Target, allophanate hydrolase from Mycobacterium tuberculosis (possibly a single domain): MAAIEEHLVELRVVPGPRDDWLVDPDALVHTIWMASNRSDRVGMRLQGRPLQHRWPDRQLPGEGVTRGAIQVPPNGLPVILGPDHPITGSYPVVGVITDEDIDKVAQIRPGQYVRLHWARPRSRLPGQGVTQAW

Starting design, a 71-residue minibinder: MPEKITIEDFERRKRRLEKMVETYELPDKYVYYMLQVLLQMVERFRRQGAPEEEVKKYRRQVKELMRRYLR

Structure prediction before any mutation:
């Protein structure tokens, strides 16, 4: 049992509202991350090649955040927000973990590898358009 | 001092929300989260001194999106 897949947790992500704050938003899903020892109920910190902000001199206003949001602080290392996350945050949210995978985040242990994948777009078949979510 | 929010910024965020809702099966709270961002931008317009009529106009647009996309 030597395959990386035994230590690799795969999570689906939808693009976040501020993914344009990254020079290369696809780097989020092309990097294999490692879960940090500093993960807790506030957030899971990821280690790996840092992501680069497109506008390092701009400030974000405080914005509402949610469980499963992926923030990227100035150091470029993503944080997946957990259940005890603060109500607001000032770092760009570049992705959001899908409902199907949010419970998997809670099961990740320090030292495990994490790979993110963009969620699939909706089907293009007739009758499978936008789902009402109200 | 924080950077001012422009009408162009609001319209870009609004179009992005509409595209995201049509493109992806979004997490339960994602649409609510993006709508809260738009509401914060409208409040920033008010704080920046935008006329009350403009603030009401954009607030109505966000409320209409809420009716369309929430629950």
């Amino acid at each position: 049992m030597a395959a990386i897949e035994e230590h690799l947790v795969e999570l689906r992500v939808v693009p976040g509202p501020r993914d344009d704050w990254l020079v290369d938003p696809d780097a989020l899903v092309h990097t294999i991350w490692m879960a940090s020892n500093r993960s807790d109920r506030v957030g899971m910190r990821l280690q790996g090649r840092p992501l680069q902000h497109r506008w390092p001199d701009r400030q974000l206003p405080g914005e509402g955040v949610t469980r499963g949001a992926i923030q990227v602080p100035p150091n470029g290392l993503p944080v997946i927000l957990g259940p005890d996350h603060p109500i607001t945050g000032s770092y760009p949210v570049v992705g959001v973990i899908t409902d199907e995978d949010i419970d998997k985040v809670a099961q990740i242990r320090p030292g495990q590898y994490v790979r993110l994948h963009w969620a699939r777009p909706r089907s293009r078949l007739p009758g499978q358009g936008v789902t009402q979510a109200w | 001092m924080p950077e001012k929010i422009t009408i162009e910024d609001f319209e870009r965020r609004k179009r992005r929300l509409e595209k995201m809702v049509e493109t992806y099966e979004l997490p339960d709270k994602y649409v609510y989260y993006m709508l809260q961002v738009l509401l914060q931008m409208v409040e920033r317009f008010r704080r920046q001194g935008a006329p009350e009529e403009e603030v009401k106009k954009y607030r109505r647009q966000v409320k209409e999106l809420m009716r369309r996309y929430l629950r």

The binder's two helices and their connecting loop lay against a site made mostly of target loops. At its centre, binder Met20, Tyr24, Pro27, Tyr30, Tyr33 and Met34 covered a largely nonpolar patch that included target Val14, Pro15, Pro17, Val65, Val93 and Val96. Around the rim were the target's charged Arg18, Asp19, Arg58, Asp99 and Arg122. All structures and binding effects described here are computational predictions, and confirming them would take experiments.

In round 1, p.Tyr33Lys weakened the modelled interaction. The tyrosine, in the second helix, had rested on target Pro17, Gly64, Val65 and Val93. The variant could not be placed reliably, but a flexible, charged lysine was probably a poor substitute for a ring on that nonpolar surface.

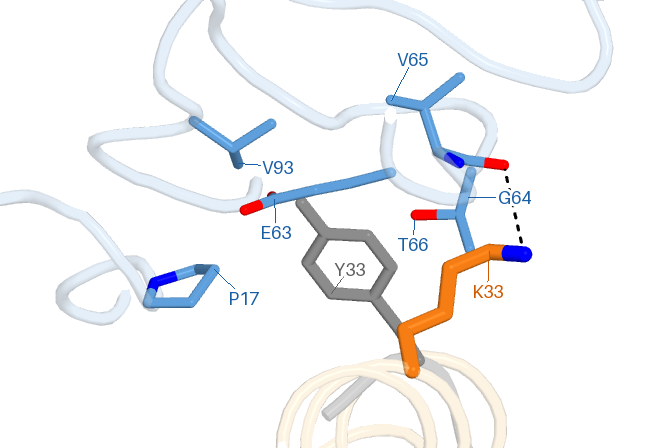
The p.Tyr33Lys change near target Pro17, Val65 and Val93, with the old side chain gray, the new one orange and target residues blue. Here and below, any dashes link polar atoms that lie close in one sampled model; the text goes by what most predictions agree on, which may be fewer bonds.

Round 2 tried p.Met20Leu/p.Tyr33Phe, which left the modelled interaction about level with the starting design. Met20, in the first helix, had touched target Pro15. Both replacements preserved nonpolar character, and phenylalanine kept the ring at position 33, although an uncertain pose left their contacts unknown.

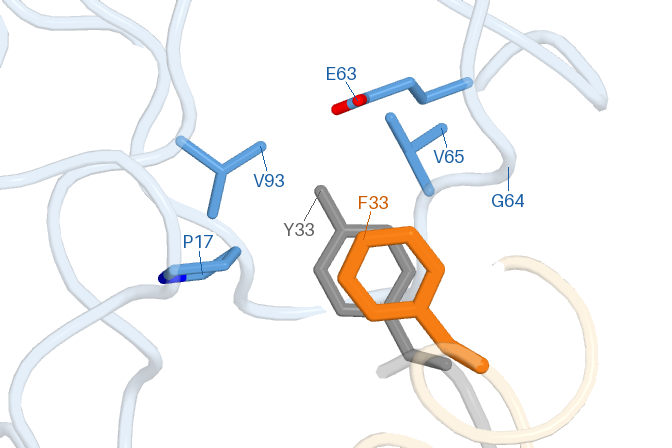
The p.Tyr33Phe change beside target Pro17, Val65 and Val93.

With p.Glu3Thr in round 3, the modelled interaction was essentially unchanged. Glu3, near the binder's N-terminus, had formed a salt bridge with target Arg58, which neutral threonine cannot do. No dependable pose emerged, but the result suggested that this bridge contributed little at that stage.

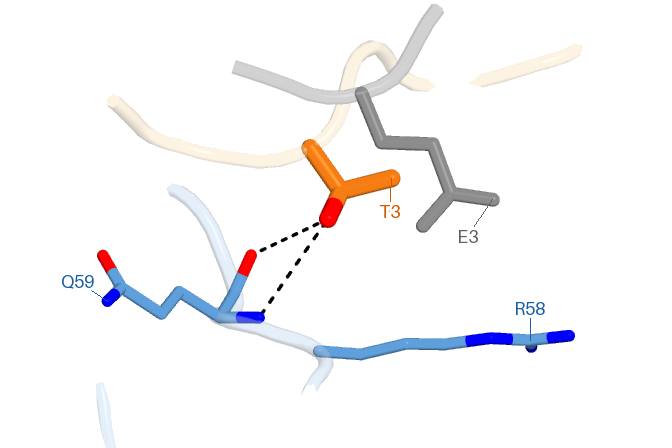
The p.Glu3Thr change near target Arg58 and Gln59.

Round 4, p.Arg16Lys/p.Val21Phe in the first helix, also made little difference to the modelled interaction. Lysine kept the salt bridge to target Asp19 but lost arginine's hydrogen bond to the Gly16 backbone. As the binder shifted, the backbone hydrogen bonds from its positions 21 and 23 moved from target Arg122 to Arg124, apparently an even trade.

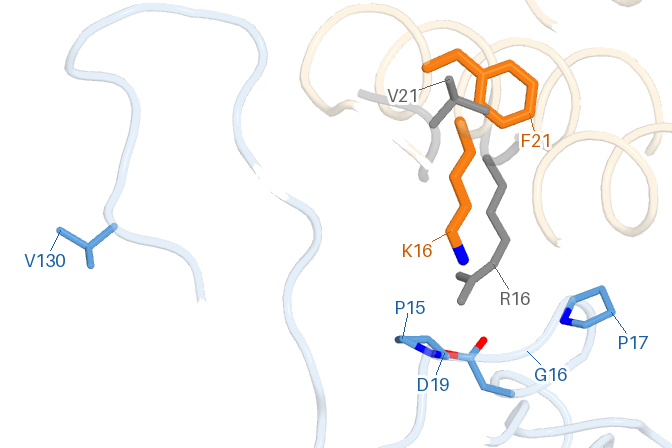
The p.Arg16Lys/p.Val21Phe changes with target Gly16, Asp19 and Val130.

The modelled interaction held steady under p.Glu3Lys/p.Arg13Met in round 5. Lys3 replaced the salt bridge to target Arg58 with a pairing of like charges. Met13, in the first helix, relieved such a pairing with target Arg18 and lay against Pro17 and Arg18, but gave up a hydrogen bond to the Pro17 backbone. Gains and losses may have cancelled in the shifted pose.

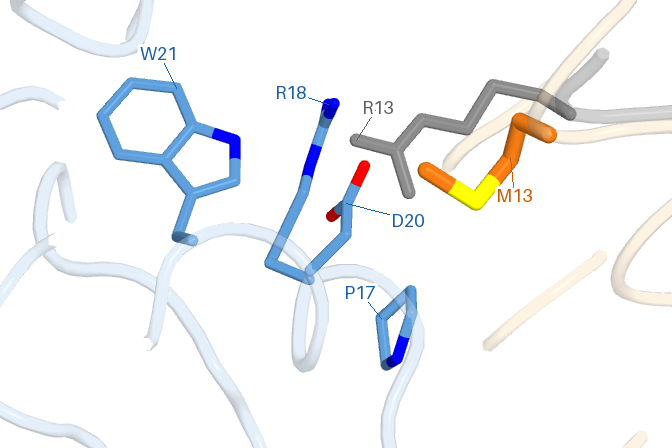
The p.Arg13Met change beside target Pro17, Arg18 and Asp20.

Round 6 introduced p.Thr23Leu/p.Lys29Gln, and the modelled interaction got weaker. Thr23, ending the first helix, had shared a backbone hydrogen bond with target Arg122, while Lys29, in the second helix, had only grazed Thr66. Without a trustworthy pose, neither change could be singled out.

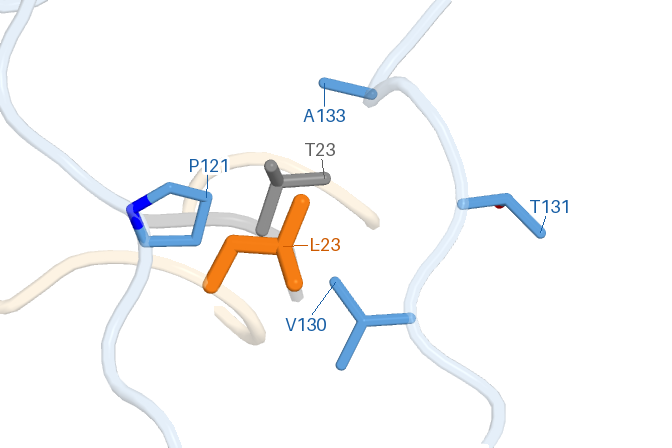
The p.Thr23Leu change near target Pro121, Val130 and Thr131.

In round 7, p.Glu3Asp/p.Met34Phe strengthened the modelled interaction. The shorter aspartate retained the salt bridge and also nestled against target Arg58. Phe34, in the second helix, took over methionine's contact with target Pro17, and binder Tyr30 gained packing against Pro15. Aromatic faces stack well on proline rings, which may have helped, though the changes were not tested separately. Both were carried forward in the new running best.

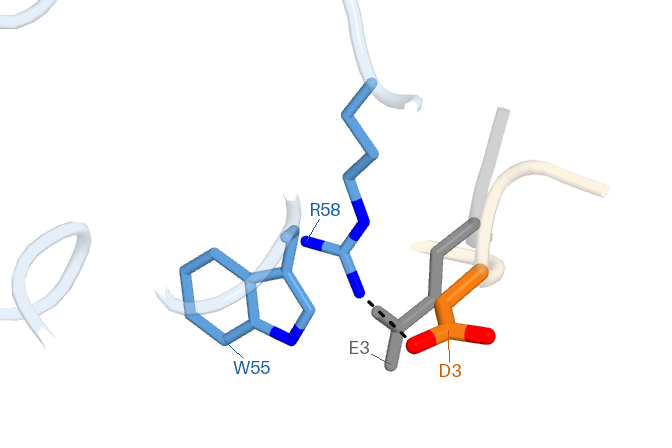
The p.Glu3Asp change near target Trp55 and Arg58, with the old binder overlaid on the new pose.

Round 8 made p.Tyr33Phe alone, giving a weaker modelled interaction than the running best. Without its hydroxyl, the ring still met target Pro17, Gly64, Val65 and Val93, but no longer Glu63. Binder Pro27 also left target Val14 and Val96, and binder Asp28 lost its backbone hydrogen bond to Asp99, so the cost may have been partly indirect.

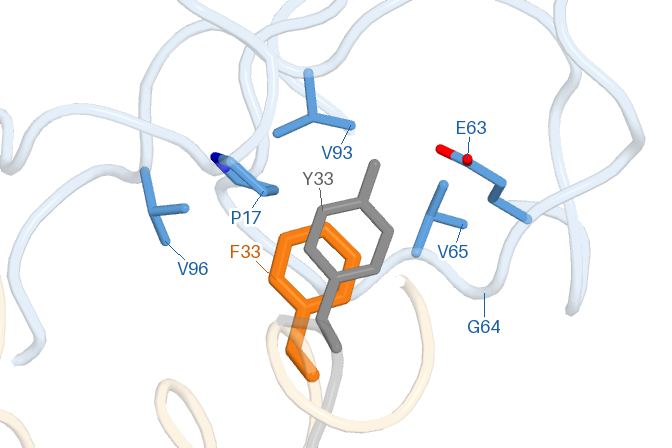
The p.Tyr33Phe change among target Pro17, Glu63, Val65 and Val93.

For p.Arg13Lys/p.Pro27Ser in round 9, the modelled interaction weakened. Lys13 still hydrogen-bonded to the target Pro17 backbone and remained near Arg18, but lacked the salt bridge that Arg13 now made with Asp20. In the connecting loop, Ser27 exchanged proline's contacts with target Val14, Val96 and Thr98 for a hydrogen bond to Asp99. The pose moved, and either change could have been responsible.

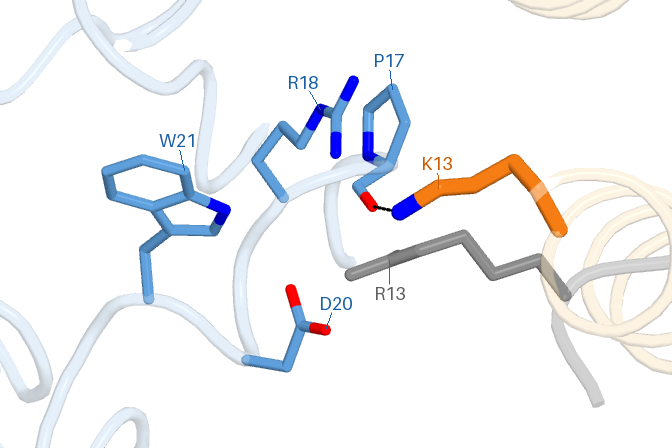
The p.Arg13Lys change near target Pro17, Arg18 and Asp20.

Round 10, p.Val21Gly, made the modelled interaction much weaker and left the pose uncertain. Val21 had bonded to target Arg122 through its backbone, which glycine also has, so contacts alone did not explain the loss. Glycine's flexibility may have loosened the helix presenting that backbone.

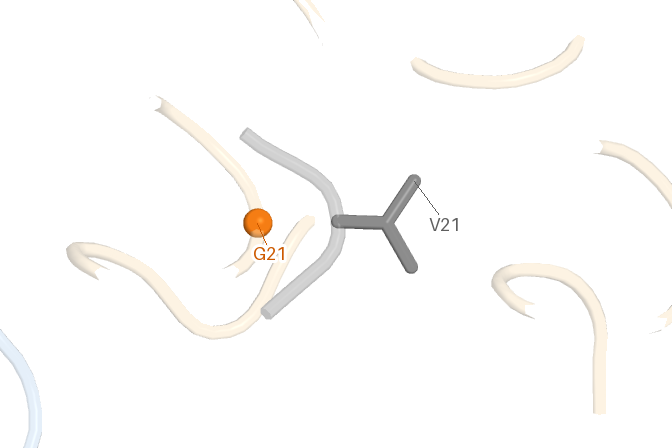
The p.Val21Gly change, with no target residue close enough to be drawn.

A weaker modelled interaction followed p.Arg13Met/p.Glu22Leu in round 11. Methionine lay against target Pro17 and Arg18 but could supply neither the hydrogen bond to Pro17 nor the salt bridge to Asp20. Leu22, in the first helix, only brushed target Arg122, where Glu22 had made a backbone hydrogen bond. The shifted binder found new salt bridges through Arg12 and Lys29, evidently without making up the difference.

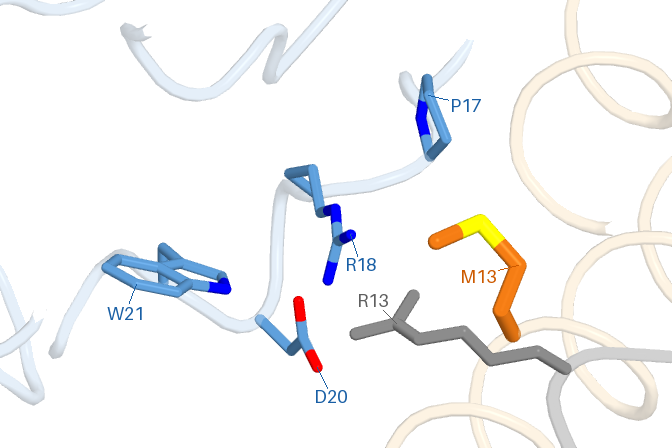
The p.Arg13Met change alongside target Pro17, Arg18 and Asp20.

Round 12 combined p.Val21Phe/p.Lys29Tyr and weakened the modelled interaction. Phe21 preserved the backbone bond to target Arg122, and Tyr29 formed hydrogen bonds with Arg67 and Asp99 that lysine had not. However, the pose shifted and the binder's Pro27 and Asp28 lost contacts with target Val14, Val96 and Asp99. New bonds at an edited position did not guarantee a better interface overall.

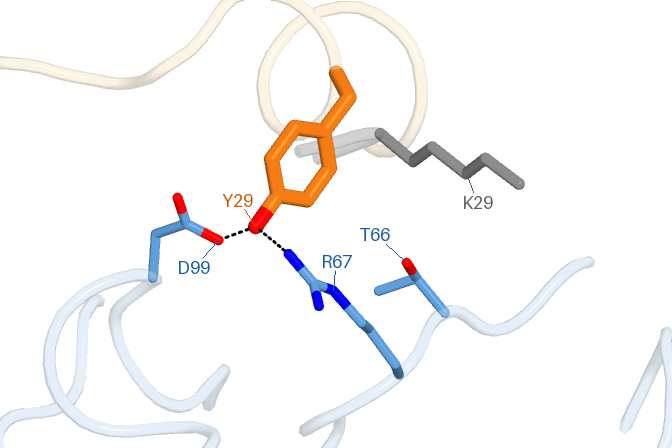
The p.Lys29Tyr change with target Thr66, Arg67 and Asp99.

With p.Arg13Lys/p.Tyr33Trp in round 13, the modelled interaction became far weaker, and no reliable pose was found. Lysine had already missed target Asp20 in round 9, and tryptophan may have been too bulky for the space beside target Pro17 and Val65. Their separate effects remained unknown.

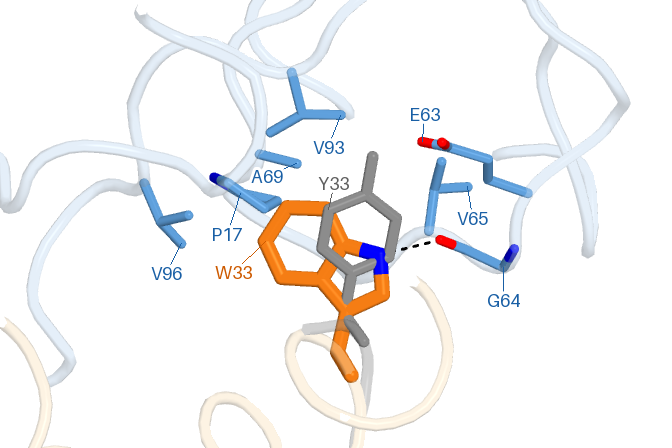
The p.Tyr33Trp change among target Pro17, Glu63, Val65 and Val93.

In round 14, p.Lys29Thr weakened the modelled interaction. Both residues made only glancing contact with target Thr66, which explained little. Binder Pro27 again lost target Val14 and Val96, so threonine, branched close to the backbone and less suited to helices, may have disturbed the neighbouring loop.

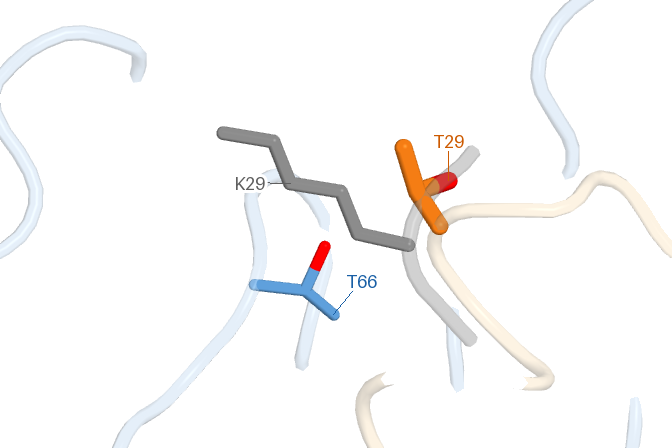
The p.Lys29Thr change next to target Thr66.

Round 15 tested p.Pro27Ser alone, and the modelled interaction got much stronger. Serine gave up proline's packing on target Val14, Val96 and Thr98 and scarcely reached Asp99. The binder, however, resettled: its Met1 and Asp3 made backbone hydrogen bonds with target Gln59, and its Pro2 met Pro61. Removing a rigid proline may have freed the loop to allow this fit. The variant became the running best, and comparison with round 9 implicated Lys13 in that earlier loss.

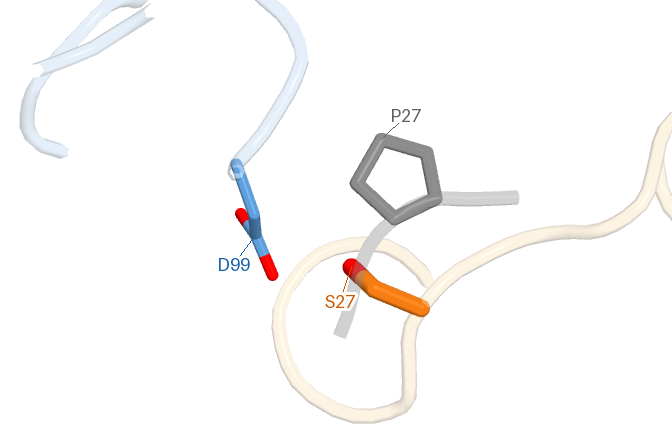
The p.Pro27Ser change near target Asp99, with the old binder overlaid on the new pose.

Round 16 applied p.Tyr33Phe to this design, with no appreciable change in the modelled interaction. Phenylalanine kept tyrosine's contacts with target Pro17, Val65, Thr66, Val93 and Val96 and added Gly64. The hydroxyl seemed dispensable here, unlike in round 8, showing how a substitution can depend on its setting. Tyrosine stayed.

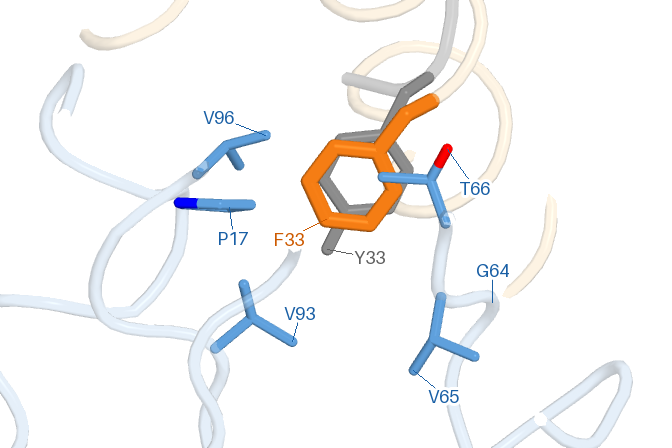
The p.Tyr33Phe change among target Pro17, Val65, Thr66 and Val96.

The modelled interaction weakened sharply with p.Arg16Tyr in round 17. Tyrosine lay against target Gly16 and Pro17 and hydrogen-bonded to the Pro15 backbone, but the salt bridge to Asp19 was gone. The binder shifted, also losing its N-terminal bonds to target Arg58 and Gln59. Since lysine had been tolerated in round 4, positive charge was probably what this position needed.

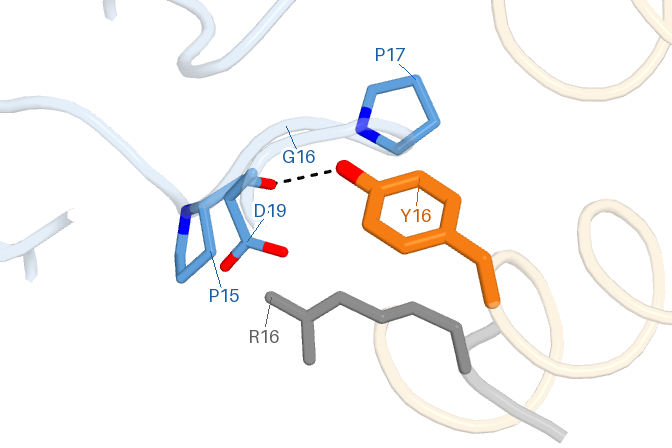
The p.Arg16Tyr change beside target Pro15, Gly16, Pro17 and Asp19.

In round 18, p.Met1Pro/p.Met20Leu made the modelled interaction stronger. Pro1 only skimmed target Gln59, losing methionine's backbone hydrogen bond, while Leu20 maintained contact with Pro15 and binder Leu26 gained contact with Val14. Snugger nonpolar packing was a plausible reason, but neither change was isolated, and Leu20 had brought no gain when paired with Phe33 in round 2. Both entered the running best.

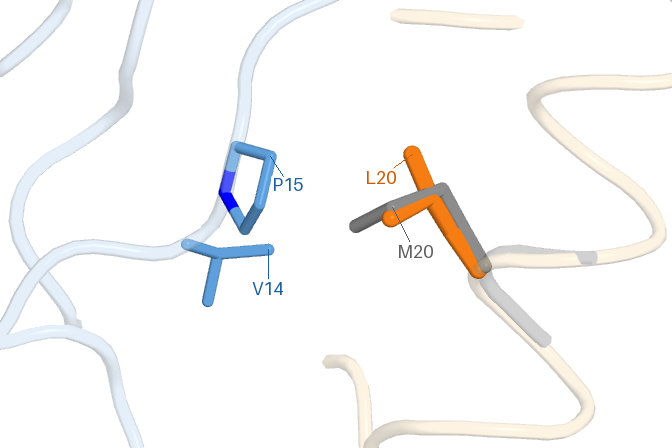
The p.Met20Leu change beside target Val14 and Pro15.

Round 19 brought p.Glu25Asp/p.Phe34Leu and a much weaker modelled interaction. In the connecting loop, Asp25 formed a salt bridge with target Arg122, against which glutamate had simply rested. Leu34 still touched target Pro17, but without an aromatic face. Meanwhile, binder Lys29 lost the hydrogen bond to the Arg67 backbone and the salt bridge to Asp99 that it had acquired, and Tyr33 lost Val96. The second helix may have been seated less well, through either change or both.

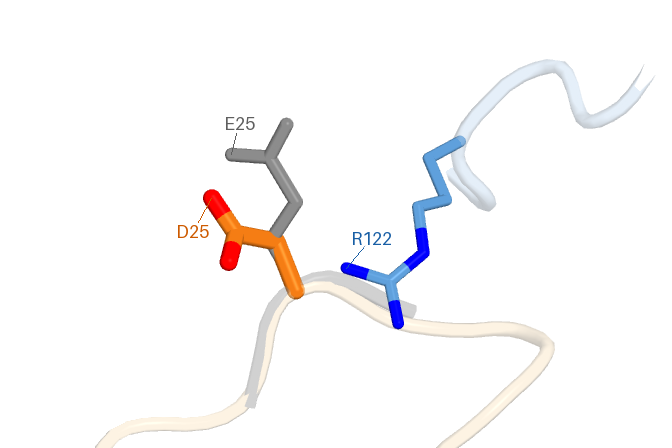
The p.Glu25Asp change next to target Arg122.

The overall best was the design from round 18, carrying p.Met1Pro/p.Glu3Asp/p.Met20Leu/p.Pro27Ser/p.Met34Phe. Its interface was confidently predicted, and its modelled interaction was much stronger than that of the starting design.

Final design: PPDKITIEDFERRKRRLEKLVETYELSDKYVYYFLQVLLQMVERFRRQGAPEEEVKKYRRQVKELMRRYLR

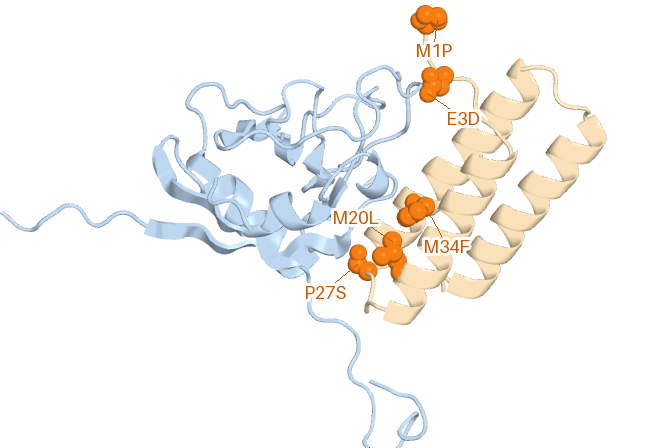
The final complex, with the target pale blue, the binder pale orange and side chains that differ from the start as orange spheres.

For this target, the predictions favored nonpolar cover over Val14, Pro15, Pro17, Val65 and Val96, supplied by binder Leu20, Tyr24, Leu26, Tyr30, Tyr33 and Phe34. Position 33 suited a single aromatic ring, with tyrosine the safer choice. At the rim, they favored arginine at binder position 13 for target Asp20, a positive side chain at 16 for Asp19, and lysine at 29 for Asp99 and the Arg67 backbone. Serine at 27 gave a large predicted gain and hydrogen-bonded to Asp99 in the final model. Backbone bonds completed the interface, joining binder Val21, Thr23 and Tyr24 to target Arg122, and binder Asp3, which also paired with Arg58, to Gln59.

The predictions argued against lysine at binder position 33, glycine at 21, tyrosine at 16, threonine at 29 and, less directly, lysine at 13. Tryptophan at 33 and leucine at 34 warranted caution, though each was seen only alongside another change. Above all, they favored judging the whole pose, because a new bond at one position often came with losses elsewhere.